# Fitting a minibinder to the strand edge of a bacterial NUDIX hydrolase

An exposed β-strand offers backbone hydrogen bonds to a partner, but water already satisfies those groups, and a binder has to repay the cost of displacing it. On this bacterial NUDIX hydrolase, the strand runs among aromatic rings and charged side chains, so the binder must accommodate both oily and polar surfaces.

Target sequence: MTKPSPAKPAVSAGGVVWRRSPDGQVQVVVCGRQSEDSWGLPKGTPDAGESLEQTAQREVEEETGLRVRVGEKLGSIHYWFVAQGARYHKRVHHWLMEPVGGDLADHDAEFEDVVWMPIGEAARRLKFENERRMVRRAAAAVGVTV

Starting minibinder, 74 residues: RLFELNSDDYRMVLREAGLGDYESLPVEEEPPDEITGGIIVEADSPEEALAELRKMVREDPEGTARIIRRLLRQ

Computed backbone of the complex, before any changes:
Amino acid sequence: MTKPSPAKPAVSAGGVVWRRSPDGQVQVVVCGRQSEDSWGLPKGTPDAGESLEQTAQREVEEETGLRVRVGEKLGSIHYWFVAQGARYHKRVHHWLMEPVGGDLADHDAEFEDVVWMPIGEAARRLKFENERRMVRRAAAAVGVTV
Amino acid sequence: RLFELNSDDYRMVLREAGLGDYESLPVEEEPPDEITGGIIVEADSPEEALAELRKMVREDPEGTARIIRRLLRQ
Repeated sequence: MTKPSPAKPAVSAGGVVWRRSPDGQVQVVVCGRQSEDSWGLPKGTPDAGESLEQTAQREVEEETGLRVRVGEKLGSIHYWFVAQGARYHKRVHHWLMEPVGGDLADHDAEFEDVVWMPIGEAARRLKFENERRMVRRAAAAVGVTV
Repeated sequence: RLFELNSDDYRMVLREAGLGDYESLPVEEEPPDEITGGIIVEADSPEEALAELRKMVREDPEGTARIIRRLLRQ
């Protein structure tokens, strides 16, 4: 009998980048494909020697084309991921962030689209429930009902 | 192609395997700032994603049932 393989740990870090538009609307940055309505939060894996906060800032800046200021930690998401016969325990740590420069047009080619989305819309449209819940935490942190 | 399995999927697969729902079992404590997400499967269709869950249960009934019961309890 073949013993089942244990799930492999995987850690990532990312953020919810928010702004208030001139009309007062709170928006967040989401990444994905508009043609598929497939949106997610920016995140990635640590480089050697990075703290998770450093990873979050670097990955968000690389993926979105923005420069950001890292604020409070929102928490983490823990889930199981199954692909290609392997099982993973994934944990993604998230920080609230504010843009301080850059341009979404300079986003990483990995994503077809990186856009500002109204936060209430993101809380409904992100592909996975766990990220929708994280956006709701961000909304509470910035004082917005969604 | 990523599929997020739901509570109906979990219950169905446990029932098919004869493992039932053990809602009273203790669950590992999580940090208070952590969201416990579900099982996400890379597959070509929802049917294939569900087949992967069935495969998990066949290969490791006790371990997979423990994970699923934790998810159903939240």

All structures and changes in binding here come from computation, not from measurement.

At the outset, binder residues D33 to E42 run alongside target S76 to V82, pairing backbone to backbone at intervals. The binder's first strand meets the target loop around F128, and its helices reach target W80, V82 and R87. Each step makes one binder mutation in the parent sequence, meaning the best design so far.

## Step 1: I40→M

I40, in the binder's third strand, rests against target Y79, F81 and F128, while its backbone pairs with target W80 and V82. Swapped into the parent sequence, I40→M impairs predicted binding and is dropped.

Methionine keeps the backbone bonds but loses F81. A flexible, unbranched chain probably fills this aromatic cluster less well than isoleucine.

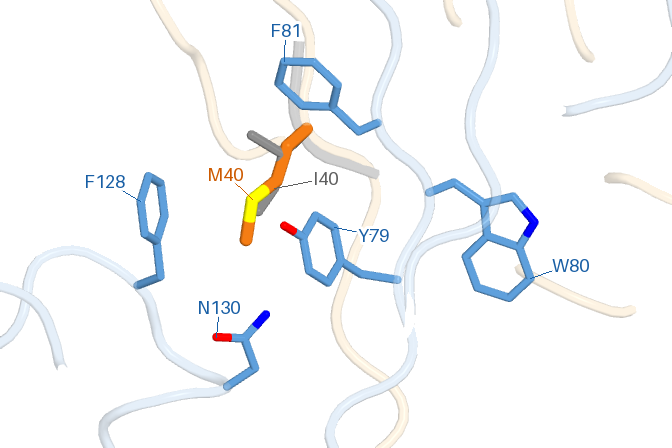
I40→M beside target Y79, F81 and F128, with the old side chain gray, the new one orange and target residues blue. Dashes in these pictures mark polar contacts in a single prediction; the text counts only contacts that most of the models share.

## Step 2: E34→L

E34, in the binder's second strand, touches target S76 and H78, hydrogen-bonds to that serine and forms a salt bridge with target R91. The E34→L variant has a predicted affinity similar to that of the parent sequence, so E34 stays.

Leucine still touches S76 and H78 but gives up both polar interactions. Their net value may be small, since pairing charges means partly stripping them of water.

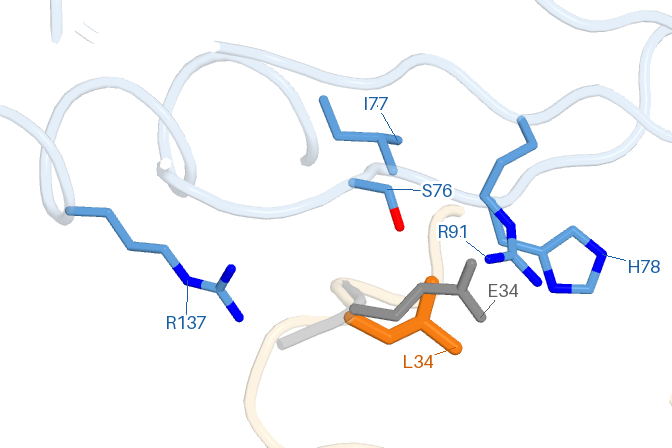
E34→L near target S76, H78 and R91.

## Step 3: T36→L

T36, also in the second strand, only grazes target H78, W80 and R133. With T36→L, the modelled association seems to improve, and the mutation joins the parent sequence.

Leucine settles against W80. Its longer, nonpolar side chain probably covers a part of the indole ring that threonine can hardly reach.

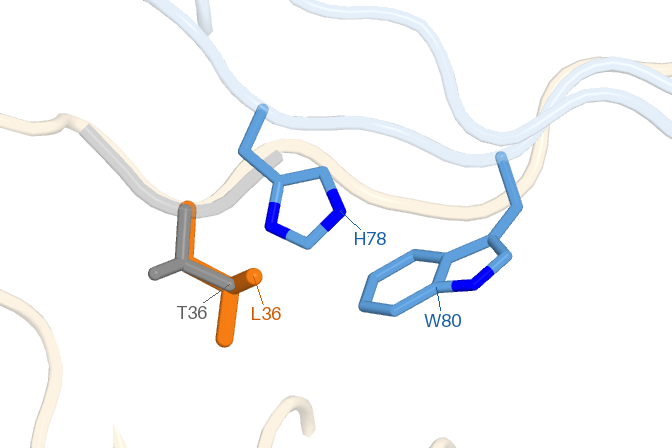
T36→L beside target H78 and W80.

## Step 4: D33→Q

Binder loop residue D33 lies against target G75 and uses its backbone to hydrogen-bond with target S76 and R137. If D33→Q is introduced, binding is predicted to weaken, so aspartate remains.

The backbone bonds survive, but the G75 contact goes, and binder E34 no longer leans on target R91. Aspartate's short reach or its negative charge may suit this spot near R137.

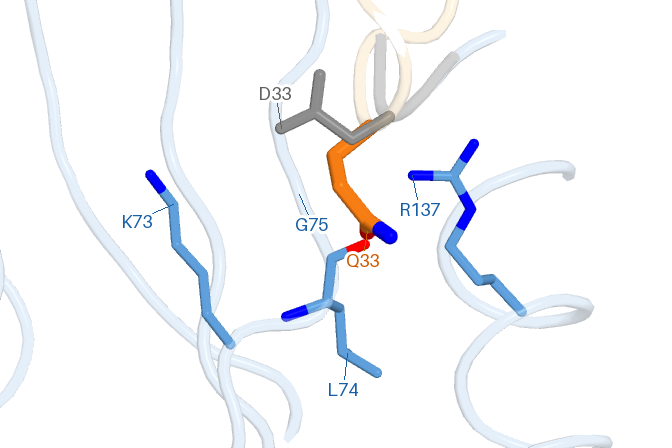
D33→Q near target K73, G75 and R137.

## Step 5: L36→F

The binder's recently acquired L36 rests on target W80. Placed in the parent sequence, L36→F severely impairs predicted binding, and leucine is kept.

Phenylalanine contacts target H78 instead of W80, and binder E34 loses its packing against target R91. The rigid ring probably cannot sit where leucine does, a reminder that added hydrophobic surface has to fit.

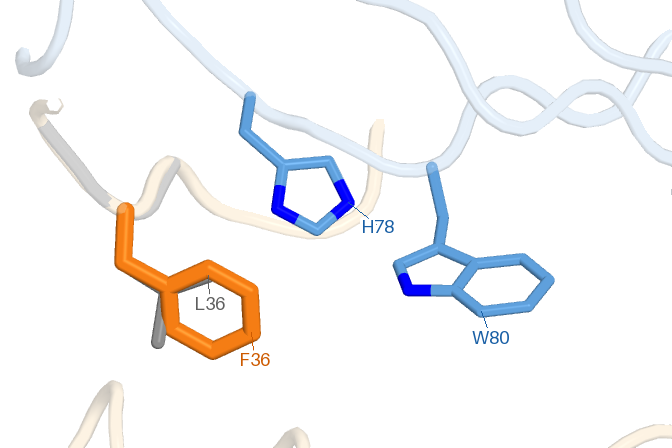
L36→F alongside target H78 and W80.

## Step 6: V41→I

V41, in the binder's third strand, touches target V82. For variant V41→I, computed affinity is about level with the parent sequence, which keeps valine.

Isoleucine makes the same contact. Both residues are β-branched and suit a strand, and the extra carbon apparently finds little more to bury.

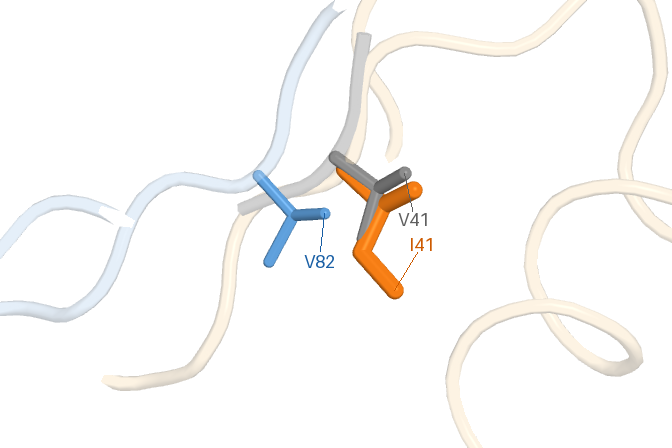
V41→I next to target V82.

## Step 7: M56→Q

M56, in the binder's second helix, lies against target R87. With M56→Q, the association appears stronger in the prediction, and glutamine is carried forward.

Q56 hydrogen-bonds to R87 and touches target V82. Binder T64 also gains a hydrogen bond to R87, binder I67 packs against that arginine, and binder E42 meets target F81. The amide oxygen is a better acceptor than methionine's sulfur, and may hold R87 where other residues can engage it.

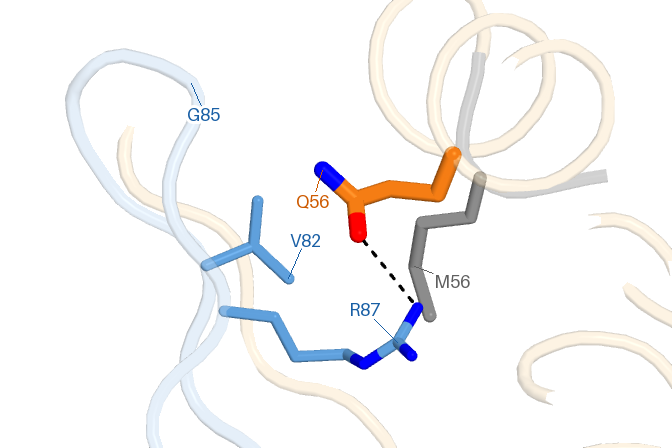
M56→Q near target V82, G85 and R87.

## Step 8: E4→N

E4, in the binder's first strand, rests on target F128 and hydrogen-bonds to the backbone of target E129. If the binder takes E4→N, binding is expected to weaken, so the mutation is set aside.

Asparagine keeps F128 but loses the hydrogen bond, probably because it is too short or lacks the charge. Elsewhere, binder E34 loses packing against target S76, while binder R70 gains contact with target W80.

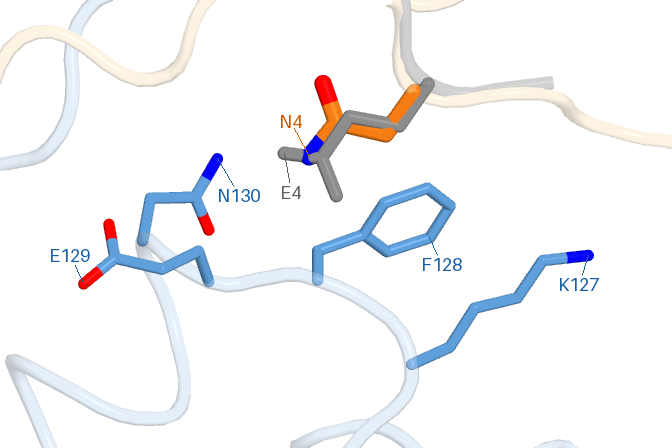
E4→N beside target F128, E129 and N130.

## Step 9: E62→D

E62, in the binder's third helix, has no lasting contact with the target. Swapped into the parent sequence, E62→D leaves predicted binding essentially unaltered and is not adopted.

Aspartate finds no steady partner either, although binder R70 picks up target W80. Shortening a side chain outside the interface while keeping its charge plausibly matters little.

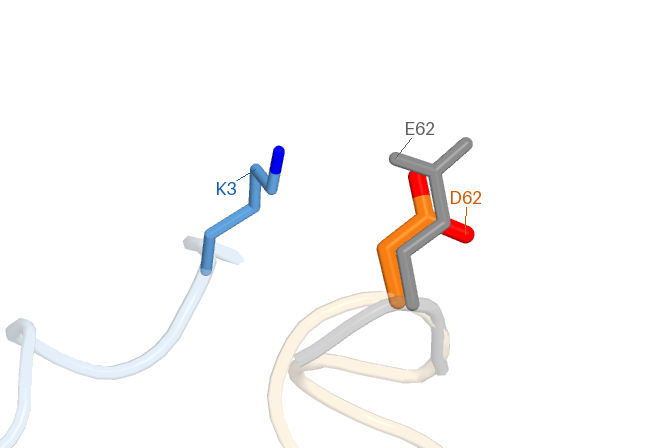
E62→D with target K3.

## Step 10: I67→M

I67, in the binder's third helix, sits against target W80 and R87. Variant I67→M has lower predicted affinity than the parent sequence, so isoleucine stays.

Methionine touches the same residues, so the contacts do not explain the loss. One possibility is the cost of ordering a more flexible side chain.

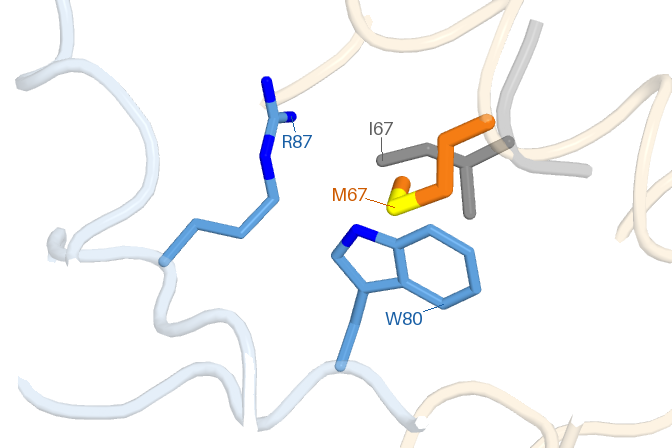
I67→M beside target W80 and R87.

## Step 11: E4→R

Binder E4 lies on target F128, with its carboxylate bonded to the backbone of target E129. With E4→R, the modelled association seems to deteriorate, and glutamate is retained.

Arginine merely brushes target Y79, F128 and N130. Binder L2 and I40 also lose F128, and binder E34 loses packing on target S76, though binder R70 gains target W80. Arginine's side chain cannot replace a hydrogen-bond acceptor, and losing that link may loosen the surrounding patch.

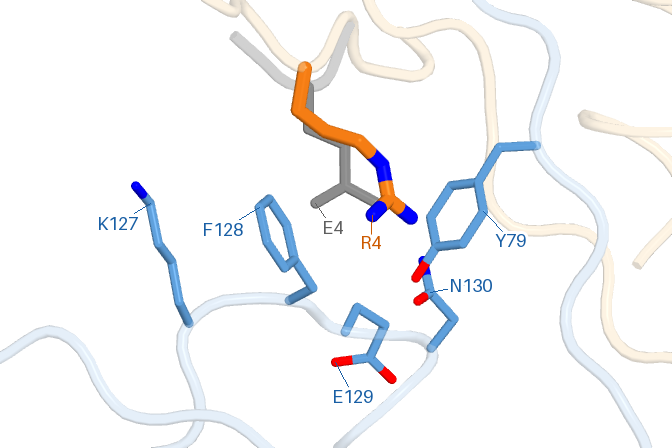
E4→R among target Y79, F128, E129 and N130.

## Step 12: L25→D

L25 sits in a binder loop and makes no persistent contact with the target. If L25→D is introduced, binding is predicted to improve, and this variant becomes the parent sequence.

D25 has no steady target contact either, so the interface offers no direct explanation. Aspartate might suit the loop better, or add a distant attraction to the site's basic residues.

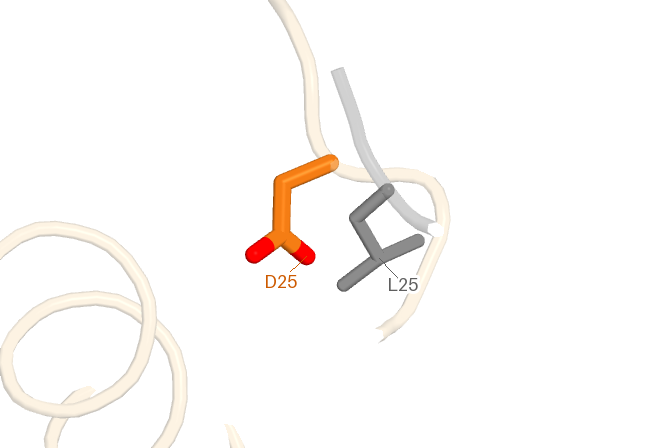
L25→D, with the old binder laid onto the new pose and no target residue near enough to draw.

## Step 13: I35→T

I35, in the binder's second strand, nestles among target I77, R133, M134 and R137, and its backbone pairs with target S76 and H78. Put into the parent sequence, I35→T sharply reduces predicted binding and is discarded.

Threonine hydrogen-bonds to S76 but loses the packing. Binder L36 takes over the backbone pairing, binder E34 gains a backbone bond to R137, and binder D33 lets go of target G75 and S76. The strand appears to slip by one residue, suggesting that isoleucine's nonpolar bulk holds it in register.

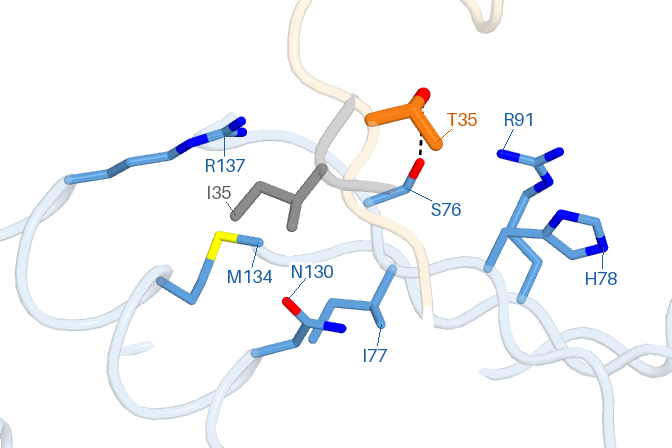
I35→T among target S76, I77, H78, M134 and R137.

## Step 14: L36→T

In the current parent sequence, L36 touches both target H78 and W80. For L36→T, which restores the starting residue, computed affinity is lower, so leucine remains.

Threonine only skims target H78, W80 and R133, and binder E4 loses packing on target E129. New contacts by binder I35, D60 and R70 apparently do not compensate. This reversal supports the idea that leucine helps by covering W80.

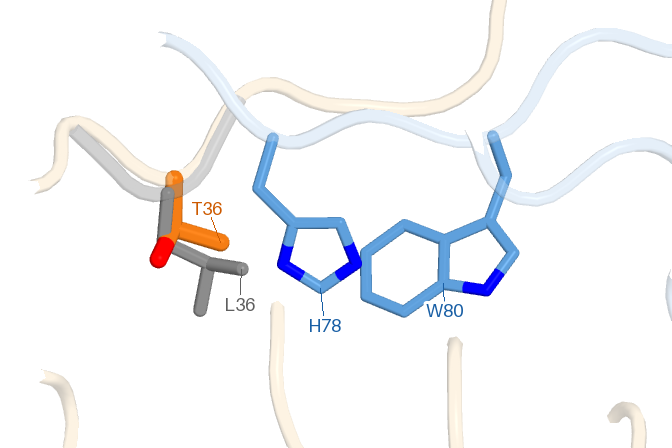
L36→T next to target H78 and W80.

## Step 15: E4→V

Binder E4 now packs against target F128 and E129, still hydrogen-bonding to the latter's backbone. With E4→V, the predicted association deteriorates greatly, and the parent sequence stands.

Valine retains only F128. Binder L2, E34 and I35 lose packing on target F128, S76 and M134 respectively, while binder R70 gains target W80. Like asparagine and arginine, valine lacks the bond to E129, which points to that bond as glutamate's likely contribution.

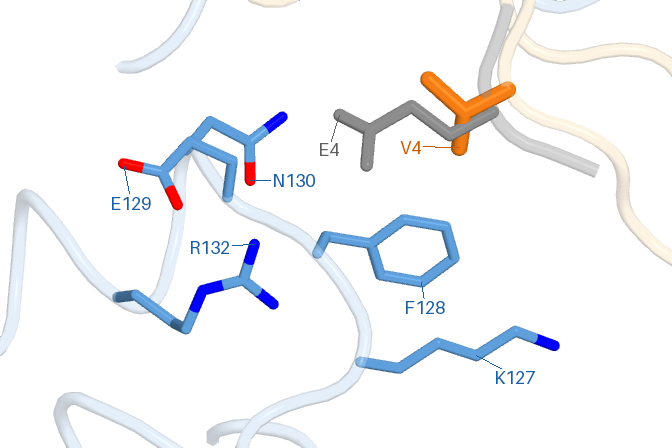
E4→V near target F128, E129 and R132.

## Step 16: D33→F

Binder D33 sits against target G75, just ahead of the second strand. If D33→F is made, binding is expected to weaken, so it is not kept.

Phenylalanine preserves the backbone bonds to target S76 and R137 but loses G75. Packing also lapses between binder E4 and target E129, and between binder Q56 and target V82, while binder E59 reaches target P4. As with glutamine, added size or lost charge may be responsible.

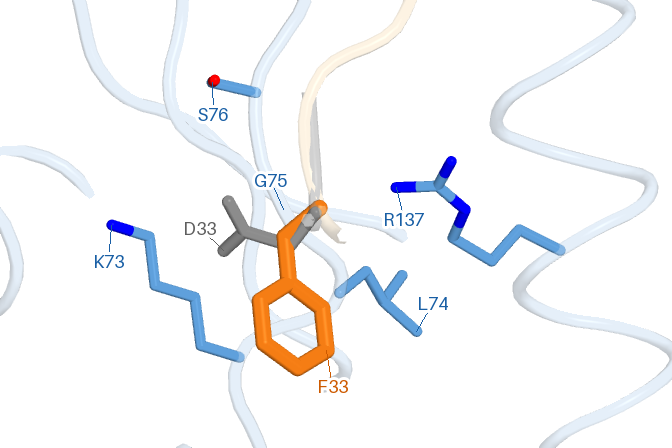
D33→F beside target G75, S76 and R137.

## Step 17: I35→V

Binder I35 fills the space between target strand residue I77 and target helix residues R133, M134 and R137. Variant I35→V falls below the parent sequence in predicted affinity and is left behind.

Valine holds the backbone pairing and still touches I77 and R133, but misses M134 and R137. Binder E4 also loses packing on target E129. The penalty is milder than with threonine, probably because valine preserves the register while underfilling the pocket.

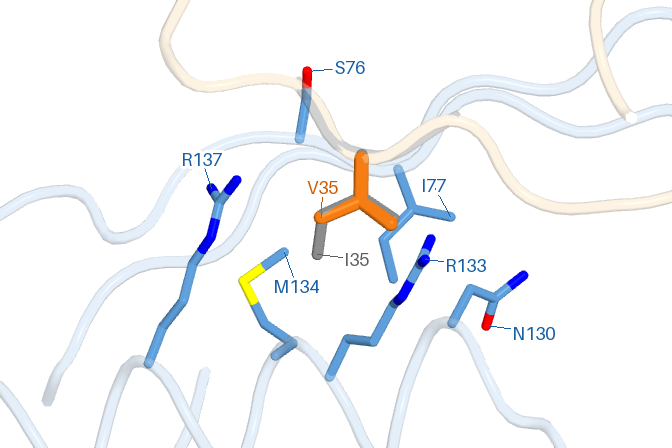
I35→V among target I77, R133, M134 and R137.

## Step 18: I40→D

Binder I40 contacts the rings of target Y79, F81 and F128. Swapped into the parent sequence, I40→D strongly impairs computed binding, and isoleucine stays.

Aspartate keeps the backbone pairing but, of those rings, touches only F128. Binder L2 loses F81, and binder E4 loses both F128 and its bond to target E129. Burying a carboxylate among aromatics is costly, which likely explains why it fares worse than methionine.

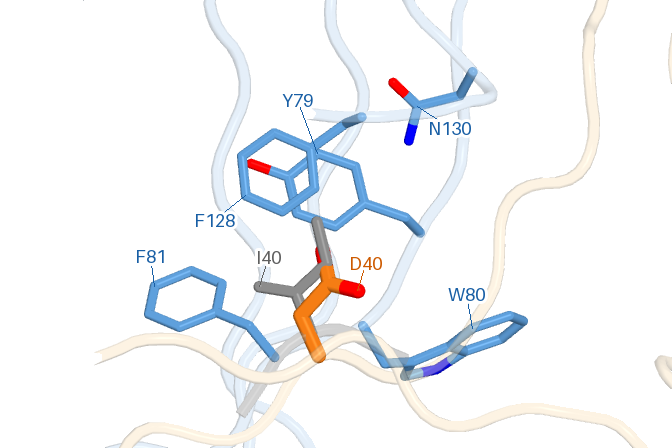
I40→D beside target Y79, F81 and F128.

## Step 19: D33→Y

Binder D33 touches target G75, with its backbone bonded to target S76 and R137. With D33→Y, the modelled association seems to worsen, and the parent sequence is unchanged.

Tyrosine keeps all these contacts, though binder E4 and E34 lose packing on target E129 and S76 respectively. Losing G75 therefore cannot explain every result here. Glutamine, phenylalanine and tyrosine are all larger than aspartate and all neutral, so size and charge both remain candidates.

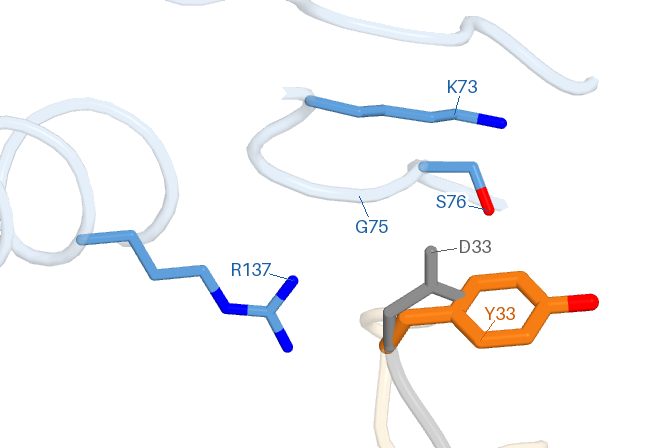
D33→Y near target K73, G75, S76 and R137.

## The resulting design

The best design carries L25→D, T36→L and M56→Q. It is predicted to bind far better than the starting minibinder, and its interface is modelled with confidence.

Final sequence: RLFELNSDDYRMVLREAGLGDYESDPVEEEPPDEILGGIIVEADSPEEALAELRKQVREDPEGTARIIRRLLRQ

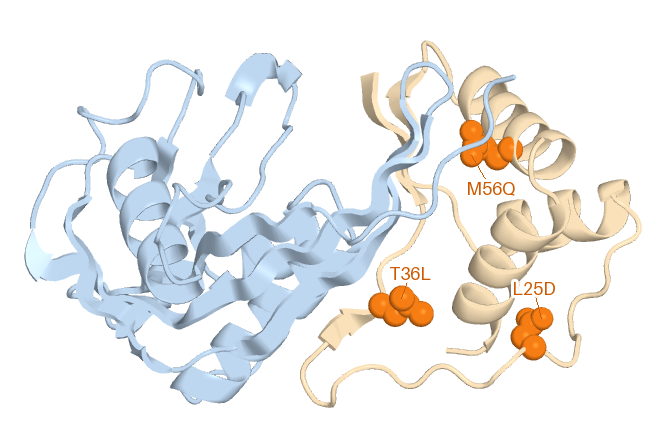
The whole final complex, with the target pale blue, the binder pale orange and the side chains that differ from the start as orange spheres.

## What this target wants from a binder

The predictions favor a backbone paired along target S76 to V82 and held by closely fitting aliphatic side chains. Isoleucine is preferred at binder position 35, between the target's strand and helix, and at position 40, against target Y79, F81 and F128. Leucine at 36 and isoleucine at 67 suit target W80.

The favored polar residues on the binder are glutamate at 4, bonding to the backbone of target E129, glutamine at 56, bonding to target R87, and a small, acidic aspartate at 33. Aspartate at 25 is also favored, for reasons the contacts do not reveal. Binder positions 34, 41 and 62 each tolerate the one substitution tried.

The predictions argue most strongly against threonine at 35, aspartate at 40, phenylalanine at 36 and valine at 4. More broadly, they suggest avoiding polar or undersized residues at the hydrophobic anchors, methionine in place of a well-seated isoleucine, larger neutral residues at 33, and any mutation that gives up the hydrogen bond to target E129.